How does an antibody grip a surface that mixes charge with grease? This site on PapB, a regulator of the pilus operon in Enterobacterales, is mostly helix, with arginine, lysine and glutamate set among leucine, tyrosine and glycine. Covering polar groups costs them their water, so a binder must offer replacement partners while fitting the nonpolar patches between them.

The target sequence is MTIQSLSNIFSCAHRLIPGNTNQEHLRLLIDISTIRSDKIINALNDYFVLGESRANVCEKYNVNQGYLSLKIRELQGLSAQVYNLFPYYA

The starting antibody Fv is VH: QVQLQQWGAGLLKPSETLSLTCAVYGGSLRDSRLSWIRQPPGKGLEWIGEIFYSGVTNYNPSLKSRVTISVDTSKNQFSLKLSSVTAADTAVYYCARRSATETTSLLRNWGQGTLVTVSS VL: DVVMTQSPLSLPVTPGEPASISCRSSQSLGPNPDDIDLDWYLQKPGQSPQLLIYLVSDRLSGVPDRFSGSGSGTDFTLKISRVEAEDVGVYYCMQNQDIPATFGQGTKVEIK

Here is the predicted structure of the unmutated complex.
């Protein structure tokens, strides 16, 4: 296993997988984010925890799909930042 | 109408730090994804990285050790620093903004571009 | 990195006729096949890029309806139903699904 292989494994560890994200994990990330709208929080839960499509959650909660995409990308960046801090608390 | 204006030194020597600033006029940085993209002369576009209003950053892994993107919310500005430049960093550098709200359409704005030349 | 490959790289067109540009990704975009974060940009000569299409098929406000995007999996297409002189320039696809965001190499559209 190369150094690049190990780096790729660690990079993947922080990635939130739609439909396969732990509900408490997502809740904790949202808590340290600036996201406070119930509509967006519900859309993110349906997307990341339940695996609903972006189009479906946007229709369901009347949320702009471009805005949801911005928040999804921001949360992935936040997750990576939290992951990078982990060695200093472990 | 939102406009992005960018500035910074356009001629650098190898090993210096590239420093560019982008100001956003006519719009807020809130709910914005703020990006830097570069284009070597006659070549395609390369994404450098981005920053959100919250301070969350994402960087191109190929540049991550040399790149810092920051936001100054009081001035409605964001900036790029790229350390230890070489001739391979010669390019037109663009700032760009992608924004939306819960109920409004996506907006995408680009700065005018700044040619940065790294001499030999 | 997700590599985006455009075809053709050069596309001479006759005004009034349709044009089609292909973009292929090195891997499927995103964990949900129906949710793909892919943009199309136009860079007119001497100008900054401008967004035309986002999320595969959504036109940005103010973009004429002669521009349409489609695709899924690894294959994406931008179509111009009737090319006009103002449509010349270099077209880029870009994926935002992964980090880093990556562009195709560009398709130069010009009047023949």
């Amino acid at each position: 296993m190369t150094i690049q292989s190990l780096s790729n494994i660690f990079s993947c560890a922080h990635r939130l997988i739609p439909g396969n994200t732990n509900q408490e994990h997502l809740r904790l990330l949202i808590d340290i984010s600036t996201i406070r709208s119930d509509k967006i929080i519900n859309a993110l839960n349906d997307y990341f925890v339940l695996g609903e499509s972006r189009a479906n959650v946007c229709e369901k909660y009347n949320v702009n799909q471009g805005y949801l995409s911005l928040k999804i990308r921001e949360l992935q960046g936040l997750s990576a930042q939290v992951y990078n801090l982990f060695p200093y608390y472990a | 109408q939102v406009q992005l204006q960018q500035w910074g030194a356009g001629l650098l020597k190898p090993s210096e730090t590239l420093s560019l600033t982008c100001a956003v006029y006519g719009g807020s940085l809130r709910d914005s994804r703020l990006s830097w993209i570069r284009q070597p002369p006659g070549k395609g576009l390369e994404w450098i990285g981005e920053i959100f209003y919250s301070g969350v950053t994402n960087y191109n892994p190929s540049l991550k050790s040399r790149v810092t993107i920051s936001v100054d919310t009081s001035k409605n500005q964001f900036s790029l620093k790229l350390s230890s430049v070489t001739a391979a960093d010669t390019a037109v550098y663009y700032c760009a903004r992608r924004s939306a709200t819960e109920t409004t359409s996506l907006l995408r704005n680009w700065g005018q571009g700044t040619l940065v030349t790294v001499s030999s | 990195d997700v590599v985006m490959t455009q075809s053709p790289l050069s596309l001479p067109v006759t005004p009034g006729e349709p044009a089609s540009i292909s973009c292929r990704s090195s891997q499927s975009l995103g964990p949900n096949p129906d949710d793909i974060d892919l943009d199309w940009y136009l860079q007119k000569p001497g100008q900054s890029p401008q967004l035309l299409i986002y999320l595969v098929s959504d036109r940005l406000s103010g973009v004429p309806d002669r521009f349409s995007g489609s695709g899924s999996g690894t294959d994406f297409t931008l179509k111009i139903s009737r090319v006009e002189a103002e449509d010349v320039g270099v077209y880029y696809c870009m994926q935002n699904q992964d980090i880093p965001a990556t562009f195709g190499q560009g398709t130069k559209v010009e009047i023949k």

Nothing here is measured in a lab: structures and outcomes alike are computer predictions. Numbering runs sequentially along each chain. Binder residues are marked VH or VL, and unmarked residues belong to the target. Each mutant is made from and compared with the current lead, initially the starting design.

What happens with three VL edits, N to F at position 32, D to G at 35 and D to S at 98? VL N32 has no lasting contact, VL D35 touches S53 and hydrogen-bonds to R54, and VL D98 forms a salt bridge with R15 and a backbone hydrogen bond to R73. The mutant comes out far behind in the prediction, with no reliable placement on PapB. Removing two acids that face arginines may be costly, though no single edit can be blamed.

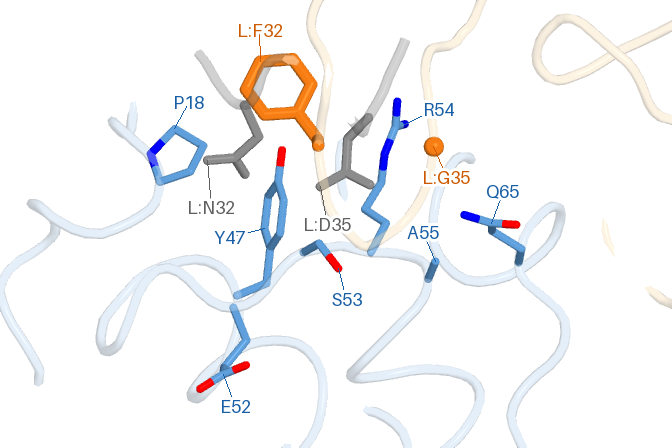
VL D35G and N32F are overlaid on the earlier pose near S53, R54 and A55, with old side chains gray, new ones orange and target residues blue. Dashes in these pictures mark polar contacts in a single prediction; the discussion ignores those that don't recur across predictions.

How about VH A to V at position 100, with VL G to V at 30 and A to S at 101? VH A100 rests against Y67, VL G30 has no steady partner, and VL A101 grazes R73. Predicted binding is much weaker, and the docking is too uncertain to reveal why.

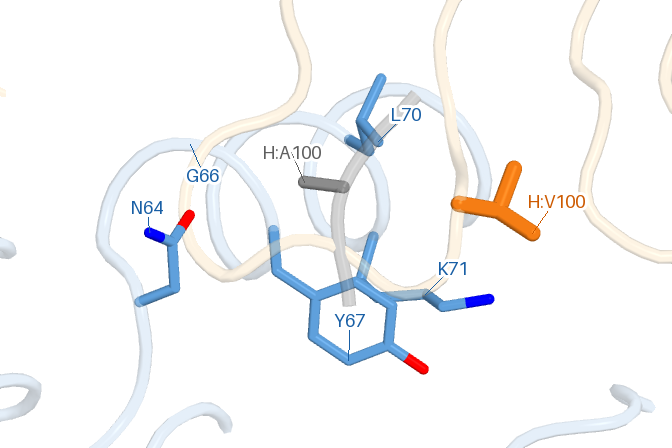
VH A100V is overlaid on the earlier pose beside G66, Y67 and L70.

What follows from VH V to I at position 56 and T to D at 101? VH V56, in CDR-H2, lies against E74, G77 and L78, while VH T101 brushes N64 and Y67. The mutant scores below the current lead. VH I56 trades E74 for Q81, VH D101 remains peripheral, and VH T57 loses its hydrogen bond to Q81, which may contribute to the drop.

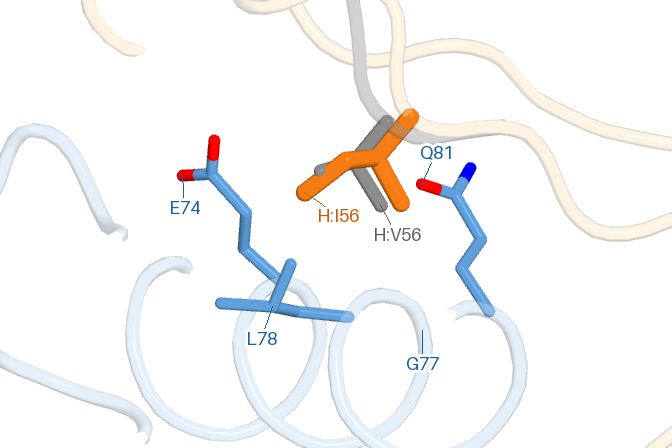
VH V56I is shown with E74, G77, L78 and Q81.

What about VH S to A at position 105, with VL D to T at 37 and D to L at 98? VH S105 skims N64, VL D37 skims R54 and S69, and VL D98 pairs with R15. The combination is predicted to be very harmful, leaving no trustworthy complex. Leucine cannot form the salt bridge to R15, one possible cause among several.

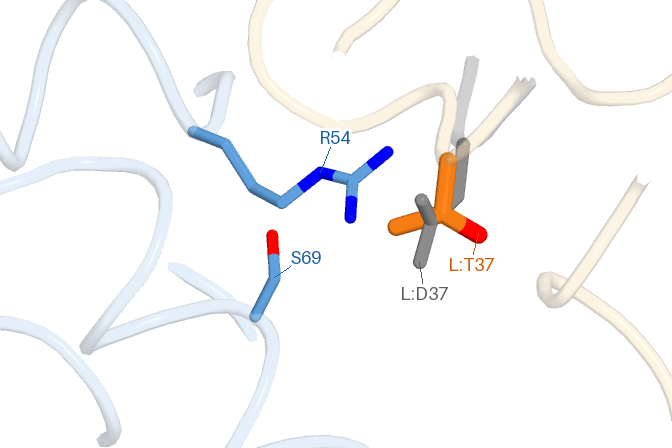
VL D37T is overlaid on the earlier pose near R54 and S69.

How do two aromatics fare, VH E to Y at position 50 and L to F at 106? VH E50 forms a salt bridge with R73, and VH L106 sits against G66. This mutant falls far behind in the prediction, and its position is unresolved. Lost charge pairing or crowding by the rings could be responsible.

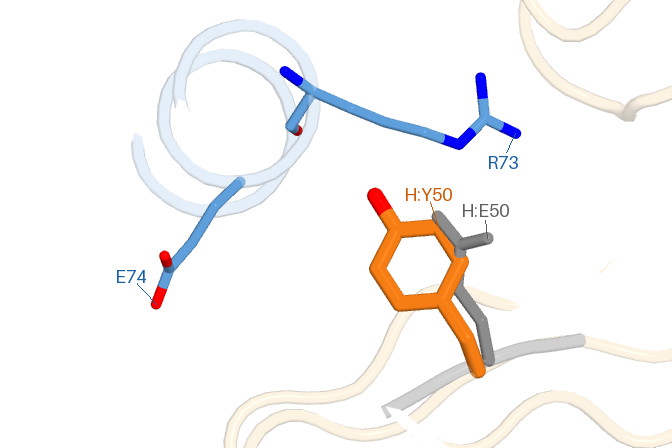
VH E50Y is overlaid on the earlier pose beside R73 and E74.

What does VH S to I at position 105 do alone? This CDR-H3 serine only just reaches N64. Predicted binding is weaker. Isoleucine makes no more contact than serine, and the bond from VH T57 to Q81 disappears. The bulkier side chain may shift the fit without finding anything to cover.

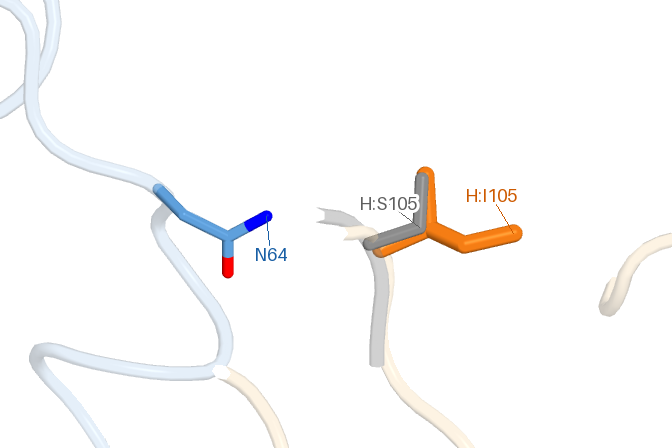
VH S105I is shown with N64.

And VH T to D at position 101 alone? The threonine lies at the fringe of N64 and Y67. The mutant comes out behind in the prediction. Aspartate finds no new partner, while hydrogen bonds from VH T57 to Q81 and from the VL D35 backbone to R54 are lost, suggesting an indirect effect.

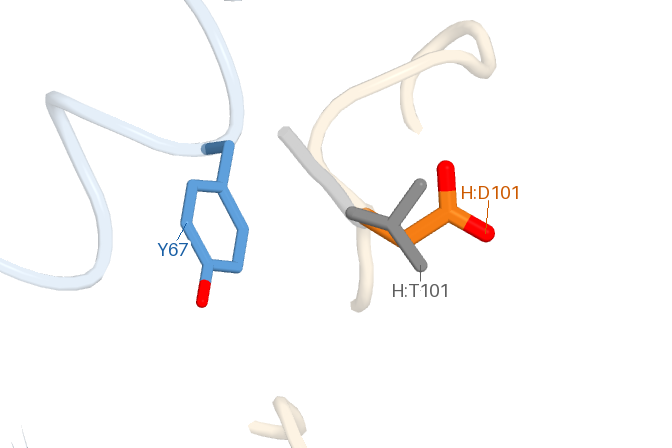
VH T101D is shown with Y67.

What comes of VH E to P at position 50, A to D at 100 and T to M at 101? VH E50 pairs with R73, VH A100 meets Y67, and VH T101 hardly touches PapB. The mutant scores far below the current lead and has no dependable docking. Proline removes a charge and can distort a strand, while aspartate may suit the Y67 ring poorly; either could matter.

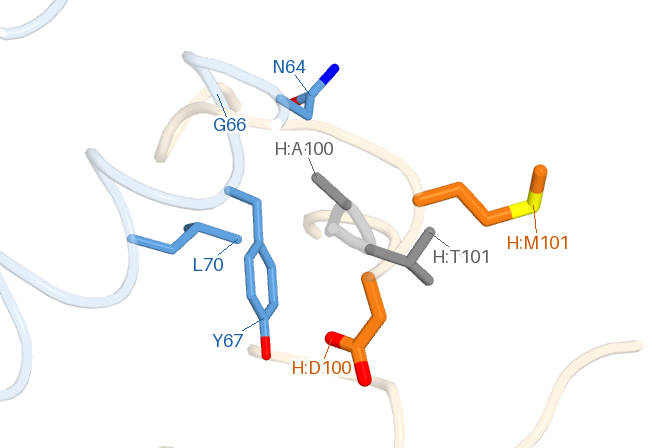
VH A100D and T101M are overlaid on the earlier pose near N64, G66, Y67 and L70.

What is the effect of VL Q to E at position 97? This CDR-L3 glutamine lightly touches R15 and R73. The edit is predicted to be very harmful, and no convincing complex emerges. The contacts do not explain this, but nearby arginines evidently do not guarantee that an acid will help.

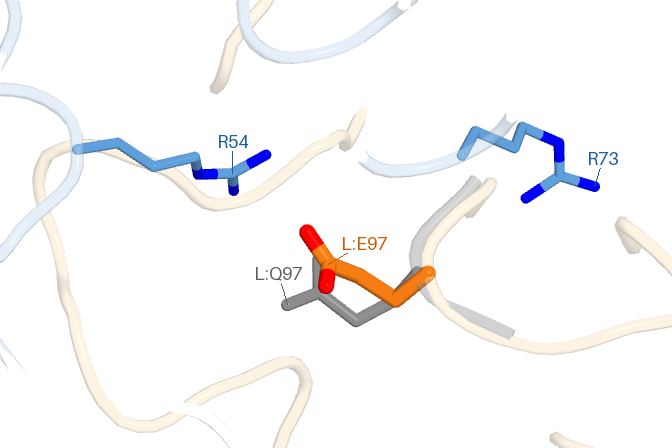
VL Q97E is overlaid on the earlier pose with R54 and R73.

What happens with VH R to E at position 33 and A to V at 100? VH R33, in CDR-H1, lies against L70 and R73, putting two positive charges close together, and VH A100 touches Y67. The mutant comes out ahead in the prediction and becomes the current lead. VH E33 keeps the L70 contact and forms a salt bridge with R73, while VH V100 covers G66, Y67 and L70. Hydrogen bonds appear from VH N58 to R73 and VL D35 to A55, although VH E102 loses one to N64. Both charge matching and fuller packing may help.

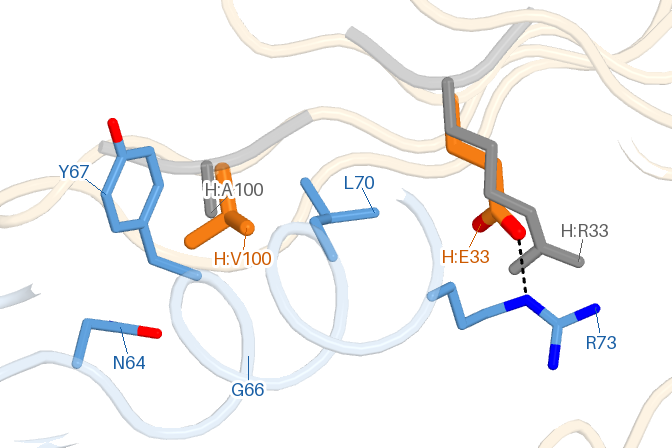
VH R33E and A100V are shown with N64, G66, Y67, L70 and R73.

How about VH S to Y at position 54 and V to R at 100? VH S54 hydrogen-bonds to E74, and VH V100 nestles against G66, Y67 and L70. Predicted binding is much weaker, with no reliable arrangement. Both replacements are far larger and may not fit so close to the helix.

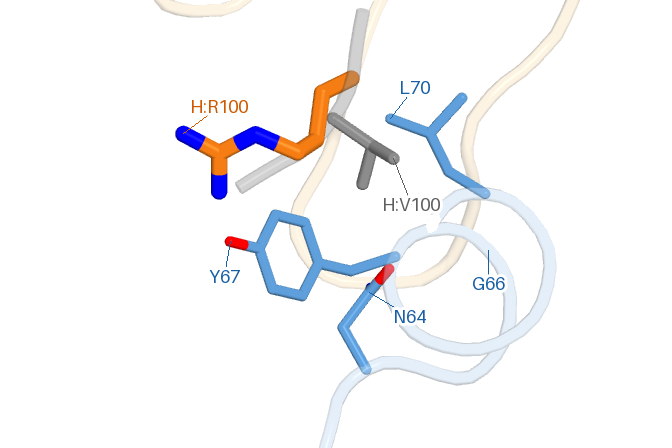
VH V100R is shown with N64, G66, Y67 and L70.

What follows from VH D to N at position 31 and R to L at 98? VH D31 leans on Y67 and forms a salt bridge with K71, while VH R98 grazes L70. The pair is predicted to be harmless but no improvement, so the current lead stays. VH N31 merely brushes Y67, and VH L98 still grazes L70. VH E102 regains its bond to N64, while VL N96 and VL D98 lose theirs to R73. The K71 bridge may be dispensable, or the changes may offset each other.

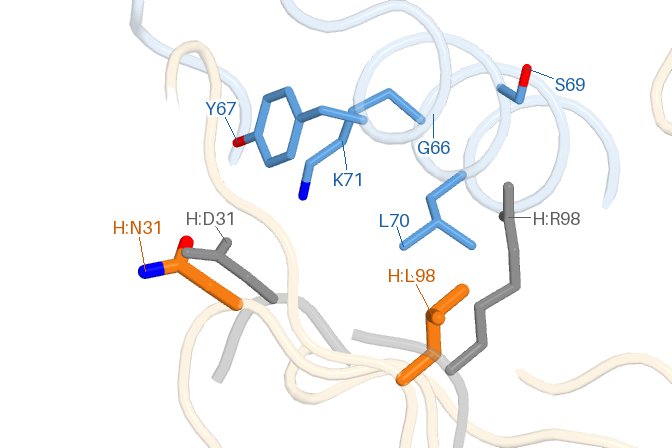
VH D31N and R98L are shown with G66, Y67, S69, L70 and K71.

What about VH E to V at position 33, S to R at 54 and V to N at 100? VH E33 pairs with R73, VH S54 bonds to E74, and VH V100 spans G66, Y67 and L70. The mutant scores far below the current lead. VH V33 retains only L70, VH R54 meets T34 instead of E74, and VH N100 bonds to N64 and keeps Y67 but gives up G66 and L70. VH D31 also loses Y67 and K71. One new hydrogen bond probably cannot repay these losses.

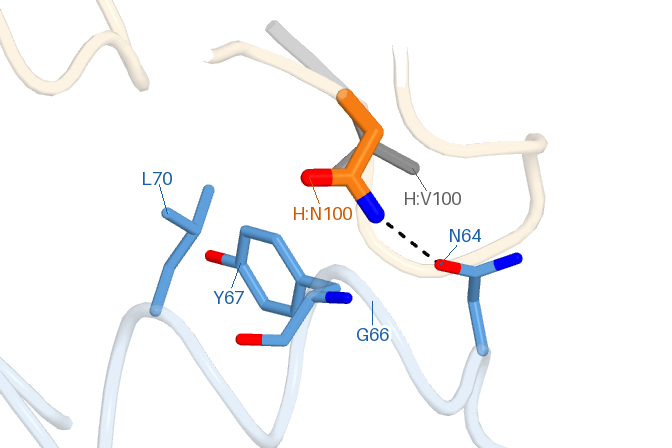
VH V100N is shown with N64, G66, Y67 and L70.

What does VL P to S at position 100 do? This CDR-L3 proline has no steady contact with PapB. Predicted binding is stronger, making this the current lead. Serine makes no lasting contact either, but neighboring VL I99 now bonds to R73 through its backbone and rests on Q76. Removing proline's constraint may let the loop settle differently. The gain comes despite VH E33 losing its contacts with L70 and R73.

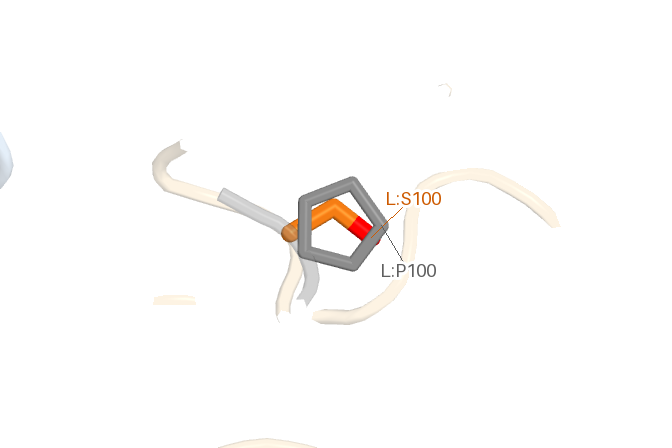
VL P100S is shown with no target residue close enough to draw.

How do VH F to M at position 52, VH V to T at 56 and VL L to I at 55 fare together? VH F52 lies across R73 and E74, VH V56 covers E74, G77 and L78, and VL L55 touches Q65. The mutant ends up far behind in the prediction. VH M52 keeps only E74, VH T56 just reaches Q81, and VL I55 skims R54. The VH E33 salt bridge returns, but apparently cannot offset the thinner packing.

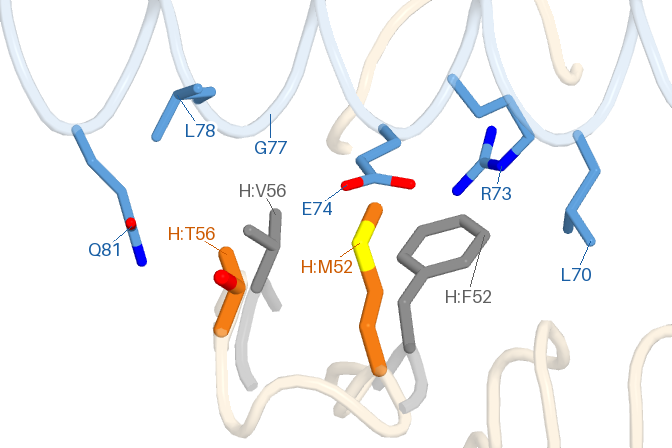
VH V56T and F52M are shown with L70, R73, E74, G77, L78 and Q81.

What happens with VH V to I at position 56, VH T to D at 101 and VL A to S at 101? VH V56 covers E74, G77 and L78, VH T101 brushes N64 and Y67, and VL A101 now has no steady partner. The mutant scores above the current lead and replaces it. VH I56 keeps all three contacts, VH D101 has none, and VL S101 hydrogen-bonds to R73. VH E33 regains its bridge to R73, VH V100 trades L70 for N64, and VL D37 loses a bridge to R54. The two VH edits scored lower earlier, so the new serine or the intervening edits may make the difference.

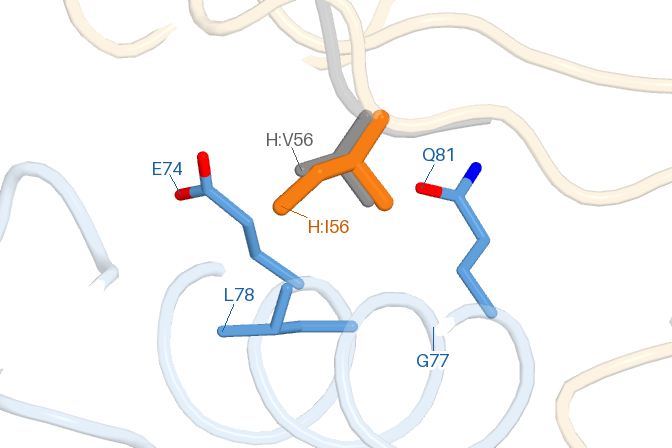
VH V56I is shown with E74, G77, L78 and Q81.

What is the effect of VH E to R at position 33, restoring the original residue? The glutamate touches L70 and pairs with R73. The edit is predicted to be harmful. Arginine again presses a like charge against R73, and VH L106 loses G66 and L70, although VH E102 gains a bridge to K39. This isolated reversal supports charge matching as a reason to prefer glutamate.

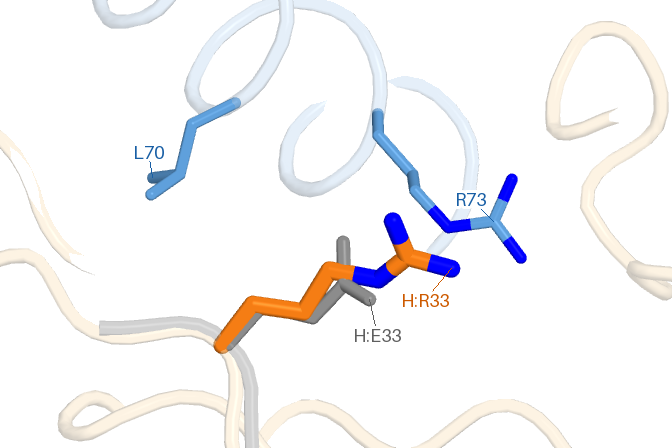
VH E33R is shown with L70 and R73.

The best design overall carries VH R33E, V56I, A100V and T101D with VL P100S and A101S. It scores far above the start and has a confidently predicted interface.

Its sequence is VH: QVQLQQWGAGLLKPSETLSLTCAVYGGSLRDSELSWIRQPPGKGLEWIGEIFYSGITNYNPSLKSRVTISVDTSKNQFSLKLSSVTAADTAVYYCARRSVDETTSLLRNWGQGTLVTVSS VL: DVVMTQSPLSLPVTPGEPASISCRSSQSLGPNPDDIDLDWYLQKPGQSPQLLIYLVSDRLSGVPDRFSGSGSGTDFTLKISRVEAEDVGVYYCMQNQDISSTFGQGTKVEIK

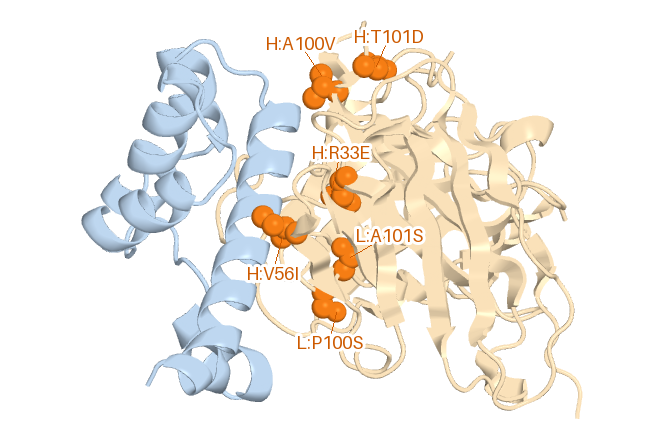
The final complex shows the target in pale blue, the binder in pale orange and side chains that differ from the start as orange spheres.

The predictions favor a binder organized around R73, with acids at VH 33 and 50, an aromatic ring at VH 52, a hydroxyl at VL 101, and backbone hydrogen bonds from VL 96, 98 and 99. Serine is preferred to proline at VL 100, probably for loop shape. Along the helix, the favored design uses aliphatic side chains: VH V100 near G66 and Y67, VH L106 against G66 and L70, and VH I56 over G77 and L78. Around them, VH S54 and T57 supply small polar partners for E74 and Q81, while the acids VL D35 and D98 meet the R54 backbone and R15.

The predictions argue against arginine at VH 33, glutamate at VL 97 and isoleucine at VH 105, each tested alone. Aspartate at VH 101 is also unfavorable alone in the starting design, despite its place in the best one. Evidence from combined edits is less certain, but it discourages removing the acids at VH 50 and VL 98, thinning the CDR-H2 packing, or putting polar or charged side chains at VH 100.